Antibody variants against a glucosamine 6-phosphate N-acetyltransferase

The surface covered by the binder consists of an exposed β-strand, a neighbouring helix and nearby loops, mixing hydrophobic and charged side chains. It belongs to glucosamine 6-phosphate N-acetyltransferase from Poales, possibly a single domain of it. The binder is an antibody Fv with heavy (HC) and light (LC) chains, each numbered sequentially. Residues without a chain label are the target's.

Target: MTQTQACFADLATLGDNHYVGVIEDPVSGRILASGSVLIERKFIRGGCKVGHIEDVVVDKAARRIHLGQRIVDHLVHYAKTIGCYKVILDCKPDLRGFYKKCGFVESNVQMALYF

Starting Fv: VH: QVQLQESGPGLVKPSETLSLTCTVSGGSISSGLPNWGWIRQPPGKGLEWIGSIYFSGSTDYNPSLKSRVTISVDTSKNQFSLKMNSMTAADTAVYYCARGREDTSGNITRYYFNALAYWGQGTLVTVSS VL: QSALTQPPSVSGAPGQRVAISCTGSSANIDDWGSVHWYQQLPRTAPKLLIYGGNRRPSGVPDRFSGSQSGTSASLVITGLQPEDEADYFCQSFDFSLAAAVFGTGTKVTVL

Modelled complex:
């Protein structure tokens, strides 16, 4: 099993704690926009849920019809319906304006340790 | 199963504003990836896309109609609406509301772009003095 | 303004094959546009017949098929039946205008 196949198999076991939205053109197979949300179940606060938006991709042609914002809005709605009290993400600084249009505010700084 | 129903006046005077509402049942207007559209058809003629709205408020309009069209959504009533200003006889048509096609398999929802799977029955609007 | 062009009418006898062309431009069929097809029976709303150029929703008979190449698409009806007498519309999306675009419509007559 390849690393990619193993990763896909692991994500599939998460059930409704890993949700993917896709907007596609079925003839070409082109992805106009896609994104996912992972649901973290916290031990603190009685098992509250936090949504983590990941892997948002938007084709250049789709930016004029706001499919990126649609994907993000959809994922936020999904997280709300499944009981998350907040949704968070990490983004490059030049995407701050985009996510502010989606209703996000800057909150914290991401810290990374690479191996 | 999602069902859509148009409602509003069947007669509008020239220069006045058309106001139509589409009521959604059998599903939530705020669920899914598809947006919600308005399409019209003059008697004996073809289909013309007017515009679309996503439940979070984002809109797209036919450029030829954009200056006089407003589409809005009321998620608490499970409805979306069309306003069209400055009506003329050329705007006499059957008006349809519609929703896009999506499929869900497991944890993945796919919206097939621009494919309109659900349609209301249509409502005739006549512009006459 | 950027309507897709269809023949105004086609006809065939029961059991025959008819084809409906849908001609657009590189802005609305070529790179980005899957073509969708709708059947409209008299005095009814349109019904999605073919989506993504060649896919059939559940309940649509396999005698309906679609294809797409270059800036054109085609809907083919084989084994034509009396209930296939209807208007047929193609549809695509023009990404430069950010607008859905319908074809001019084709009346299919069963002789």
């Amino acid at each position: 099993m390849t690393q990619t196949q193993a990763c896909f198999a692991d994500l599939a076991t998460l059930g409704d704690n890993h949700y993917v939205g896709v907007i596609e053109d079925p003839v070409s197979g082109r992805i106009l926009a896609s994104g996912s949300v992972l649901i973290e179940r916290k031990f603190i606060r009685g098992g509250c849920k936090v949504g983590h938006i990941e892997d948002v991709v938007v084709d250049k042609a789709a930016r004029r019809i706001h499919l990126g914002q649609r994907i993000v809005d959809h994922l936020v709605h999904y997280a709300k319906t499944i009981g998350c009290y907040k949704v968070i993400l990490d983004c490059k600084p030049d995407l701050r304006g985009f996510y502010k249009k989606c209703g996000f505010v800057e909150s914290n700084v991401q810290m990374a340790l690479y191996f | 199963q999602v069902q859509l129903q148009e409602s509003g006046p069947g007669l509008v005077k020239p220069s006045e504003t058309l106001s139509l509402t589409c009521t959604v049942s059998g599903g939530s207007i705020s669920s899914g990836l598809p947006n919600w559209g308005w399409i019209r058809q003059p008697p004996g003629k073809g289909l013309e896309w007017i515009g679309s709205i996503y439940f979070s408020g984002s809109t797209d309009y036919n450029p030829s109609l954009k200056s006089r069209v407003t589409i809005s959504v009321d998620t608490s009533k499970n409805q979306f609406s069309l306003k069209m200003n400055s009506m003329t006889a050329a705007d006499t048509a059957v008006y349809y509301c519609a929703r896009g096609r999506e499929d869900t398999s497991g944890n993945i929802t796919r919206y097939y772009f621009n494919a309109l799977a659900y349609w209301g029955q249509g409502t005739l609007v006549t512009v006459s003095s | 303004q950027s309507a897709l062009t269809q023949p105004p009418s086609v006809s065939g006898a029961p059991g025959q094959r008819v084809a409906i062309s849908c001609t657009g431009s590189s802005a609305n069929i070529d790179d980005w546009g899957s073509v969708h097809w709708y059947q409209q029976l008299p005095r009814t709303a349109p019904k999605l017949l073919i989506y993504g150029g060649n896919r059939r929703p559940s309940g649509v008979p396999d005698r309906f098929s679609g294809s797409q190449s270059g800036t054109s698409a085609s809907l083919v009806i084989t084994g034509l039946q009396p209930e296939d007498e209807a208007d047929y519309f193609c549809q695509s999306f023009d990404f430069s205008l950010a607008a859905a675009v319908f074809g001019t419509g084709t009346k299919v007559t069963v002789l």

All structures and binding outcomes here come from computer prediction, not measurement. Each variant is made from, and compared with, the template, the best design so far.

1. LC F93L, in CDR-L3, is predicted to impair binding. LC Phe93 rests against the target's Ile65, which leucine only grazes, and contacts with Ile71 and Leu32 disappear elsewhere. The smaller side chain probably cannot fill this hydrophobic spot.

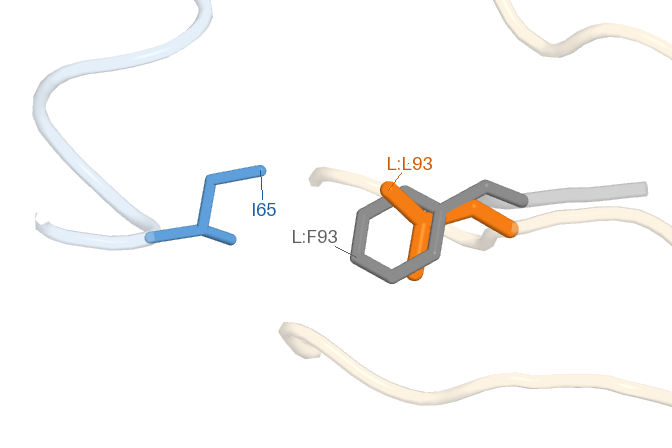
LC F93L beside Ile65, with the old side chain gray, the new one orange and target residues blue. Only one of the repeated predictions is pictured each time, with dashes for its possible hydrogen bonds; only those that persist from model to model count as bonds in the text.

2. With HC Y111F, in CDR-H3, computed binding goes down. Phenylalanine keeps the backbone hydrogen bonds to Val22 and Glu24 and the contact with Ile23, and also reaches Arg70. Glu24 loses HC Tyr112 but gains a salt bridge from LC Arg55. These contacts do not explain why removing the hydroxyl is unfavorable.

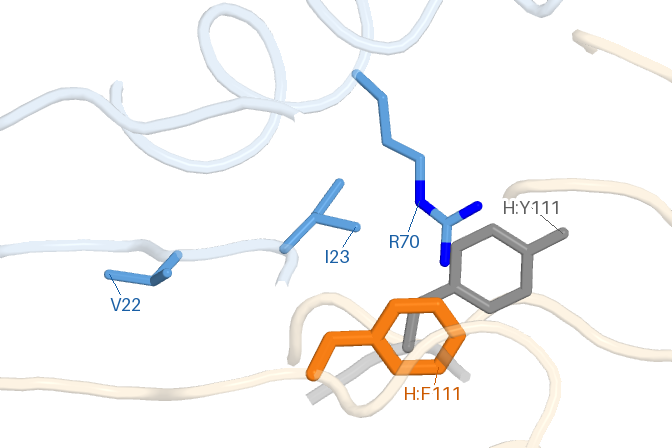
HC Y111F with Val22, Ile23 and Arg70.

3. HC L33I + R110P is predicted to destabilize the complex severely, leaving no reliable binding mode. In the template, HC Leu33 (CDR-H1) nestles among Gly21, Ile23, Ile71 and His74, while HC Arg110 (CDR-H3) forms a salt bridge with Glu24. Isoleucine changes the shape, and proline removes the charge and constrains the backbone; either could be responsible.

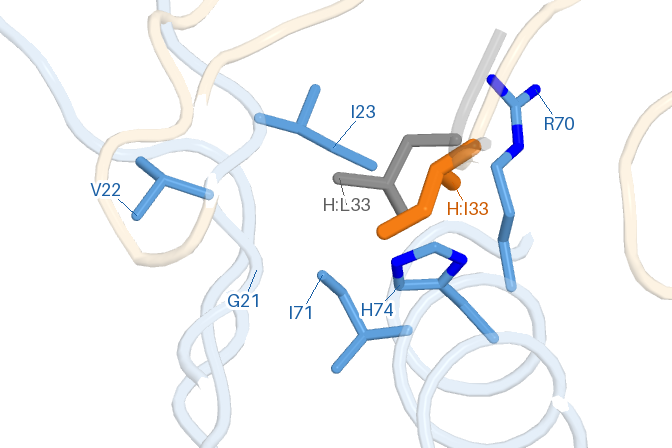
HC L33I, laid onto the template's pose, near Gly21, Ile23, Ile71 and His74.

4. Predicted affinity decreases sharply for HC N35S + N107G, and the Fv's placement becomes uncertain. HC Asn35 (CDR-H1) had touched Arg70, while HC Asn107 (CDR-H3) had hydrogen-bonded to His18 and paired its backbone with Val20. Glycine removes the amide side chain and may loosen the loop, though the two mutations are not separated here.

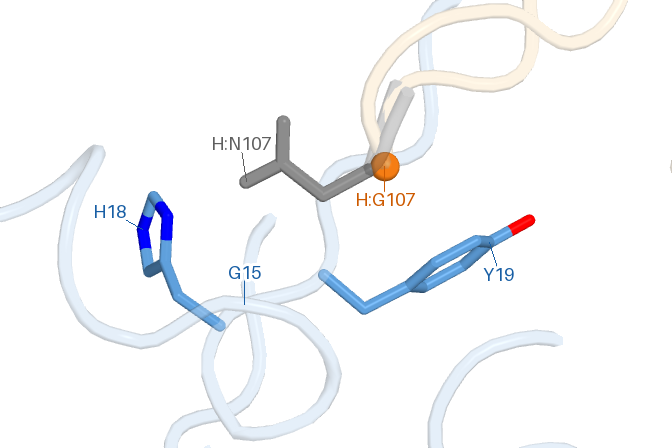
HC N107G with Gly15, His18 and Tyr19.

5. LC W32E, in CDR-L1, is predicted to be highly damaging. The tryptophan lies across the target's Arg30, Leu32, Asp59 and Ala61, whereas the variant yields no trustworthy arrangement. Glutamate gives up a broad ring surface and may be repelled by Asp59.

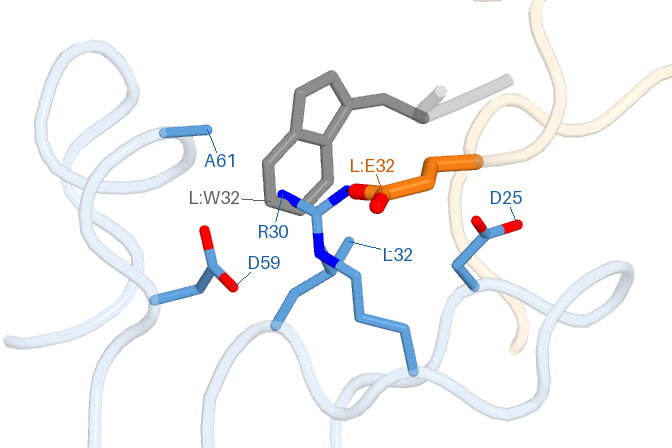
LC W32E among the target's Asp25, Arg30, Leu32, Asp59 and Ala61.

6. HC N35S + Y54H is predicted to impair binding. Both positions still meet Arg70: serine now hydrogen-bonds to it, and histidine takes over tyrosine's contact from CDR-H2. The smaller pair may cover the arginine less well. Since N35S is present here without a collapse, N107G probably contributes to the larger loss in variant 4.

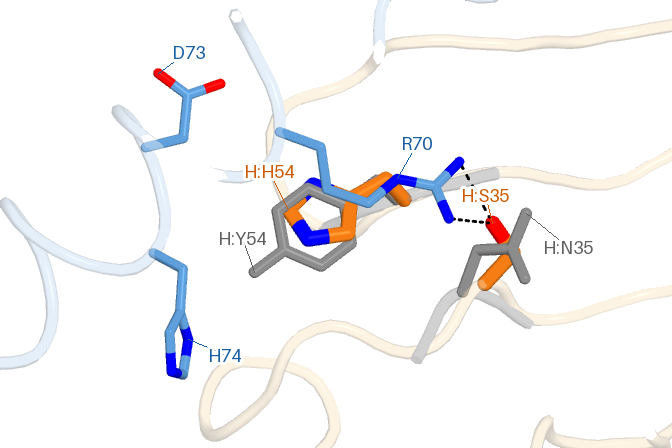
HC N35S + Y54H with Arg70, Asp73 and His74.

7. Computed binding goes down with HC R110K + LC S34Y. Lysine touches Val22 and Glu24 but lacks arginine's salt bridge. In CDR-L1, tyrosine leans on Asp25 and Val27 without the hydrogen bonds that serine made to them. Both mutations trade polar interactions for simple contact, so either may account for the decline.

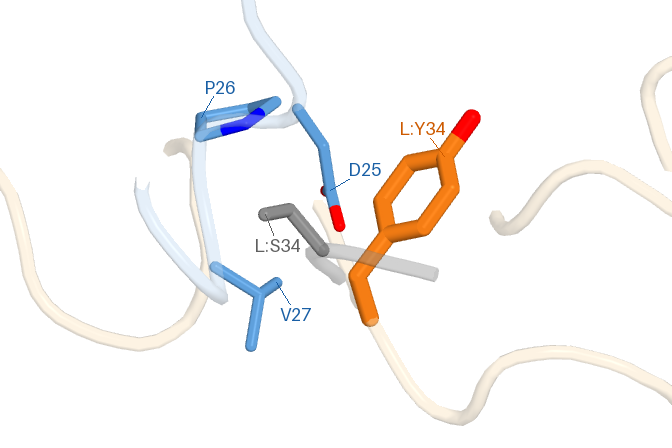
LC S34Y against Asp25, Pro26 and Val27.

8. HC L33V is predicted to destabilize the complex greatly, with no dependable fit remaining. Valine is shorter than leucine and branches nearer the backbone, so it probably cannot fill the space between Ile23 and Ile71. Isoleucine shares that branching, which could also matter in variant 3.

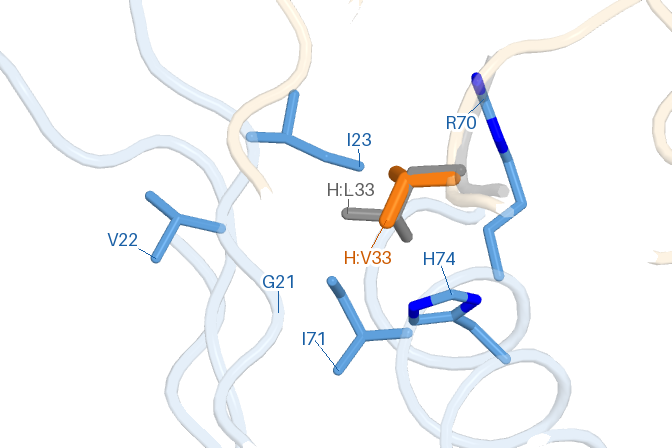
HC L33V near Gly21, Ile23, Arg70, Ile71 and His74.

9. LC F95I, in CDR-L3, leaves predicted affinity about the same. The ring's contacts with Leu32, Ala61 and Ile65 give way to a backbone hydrogen bond with Arg64, while LC Trp32 trades Arg30 for Ala62 and LC Gln68 reaches Val27. Gains and losses may balance. The template is unchanged.

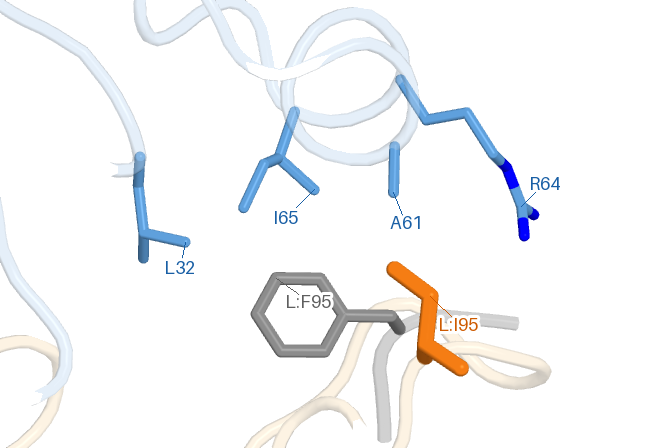
LC F95I with the target's Leu32, Ala61, Arg64 and Ile65.

10. HC N114S + LC A100W is predicted to improve binding and becomes the template. Neither position, in CDR-H3 and CDR-L3 respectively, steadily contacts the target before or after. Elsewhere, LC Ser34 gains Pro26 and LC Phe95 loses Ile65. The benefit may come from altered support for the loops, and cannot be assigned to either mutation alone.

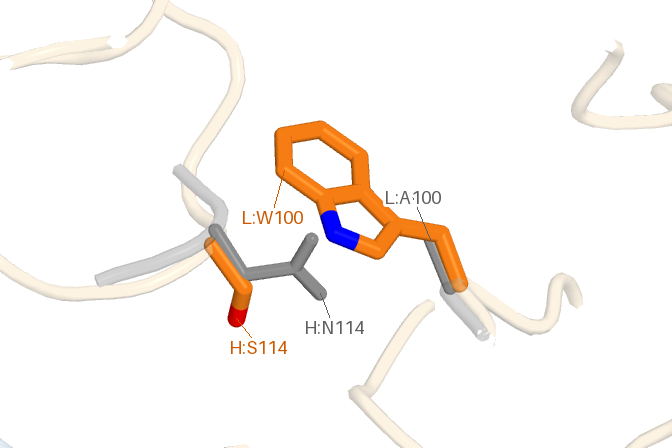
HC N114S + LC A100W, with no target residue close enough to draw.

11. LC A98F, in CDR-L3, is predicted to be tolerated, with essentially no change. Alanine only skims Arg64 and Ile65. Phenylalanine settles against Arg64, but the backbone hydrogen bond from LC Ser96 to that residue is lost, perhaps cancelling the gain. The mutation is not kept.

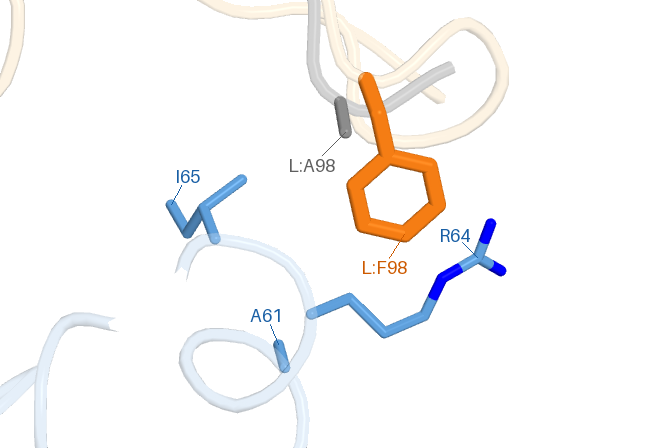
LC A98F with Ala61, Arg64 and Ile65.

12. For HC N107R + I108N, predicted affinity decreases steeply, and no convincing complex emerges. Long, charged arginine replaces the amide that bonded to His18, and polar asparagine replaces the isoleucine lying on Val20. Both could disturb CDR-H3's hold on the strand, though neither is tested alone.

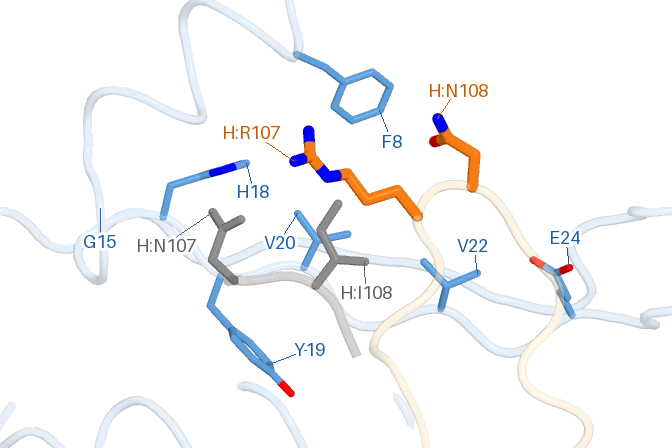
HC N107R + I108N, laid onto the template's pose, near His18, Tyr19, Val20 and Val22.

13. With LC I29S, in CDR-L1, computed binding goes up, and the variant becomes the template. Neither side chain holds a lasting contact with the target. However, LC Arg55 gains a salt bridge to Glu24 and LC Phe95 regains Ile65, while LC Ser96 loses its bond to Arg64. The light-chain loops may settle differently, although the same salt bridge appears in the unfavorable variant 2 and is no sufficient explanation.

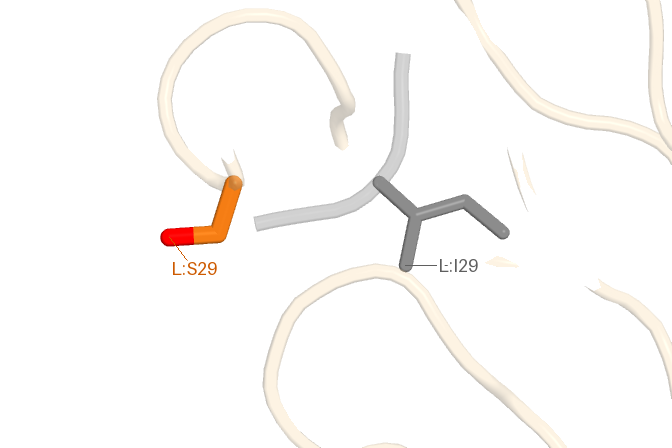
LC I29S, with the old binder laid onto the new pose and no target residue near enough to draw.

14. HC F113L, in CDR-H3, is predicted to impair binding drastically. Leucine keeps the backbone pairing with Glu24 and the contact with Leu32, but loses Ile23, Ile65 and Leu67. This hydrophobic hollow appears to need the breadth of the ring.

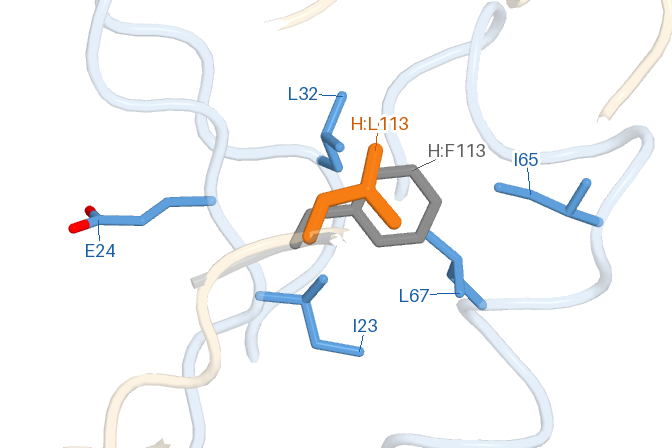
HC F113L with the target's Ile23, Glu24, Leu32, Ile65 and Leu67.

The best design overall is variant 13, which carries HC N114S + LC A100W + LC I29S and is predicted to bind far better than the starting Fv.

Final Fv: VH: QVQLQESGPGLVKPSETLSLTCTVSGGSISSGLPNWGWIRQPPGKGLEWIGSIYFSGSTDYNPSLKSRVTISVDTSKNQFSLKMNSMTAADTAVYYCARGREDTSGNITRYYFSALAYWGQGTLVTVSS VL: QSALTQPPSVSGAPGQRVAISCTGSSANSDDWGSVHWYQQLPRTAPKLLIYGGNRRPSGVPDRFSGSQSGTSASLVITGLQPEDEADYFCQSFDFSLAAWVFGTGTKVTVL

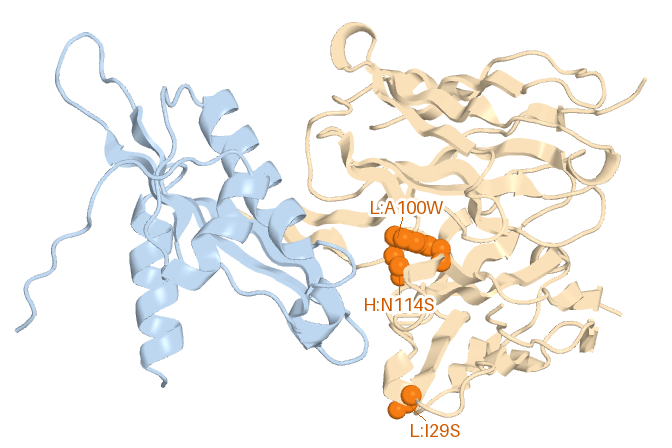
The final complex, with the target pale blue, the binder pale orange and the mutated side chains as orange spheres.

The predictions favor a CDR-H3 whose backbone pairs with the target's strand at Val20, Val22 and Glu24, anchored by leucine at HC 33 and phenylalanine at HC 113 on the hydrophobic surface around Ile23. They also prefer phenylalanine at LC 93 against Ile65, tyrosine at HC 111, and tryptophan over glutamate at LC 32, although that ring is not among the final design's steady contacts.

Evidence from paired mutations is less certain, but supports keeping HC Asn107 for His18, HC Ile108 for Val20, HC Arg110 for Glu24, HC Asn35 and HC Tyr54 for Arg70, and LC Ser34 for Asp25 and Val27. LC 95 and LC 98 accept the substitutions tried. The predictions argue against shrinking the hydrophobic anchors or giving up these polar partners, and the computed gains all come from loop positions without steady target contact.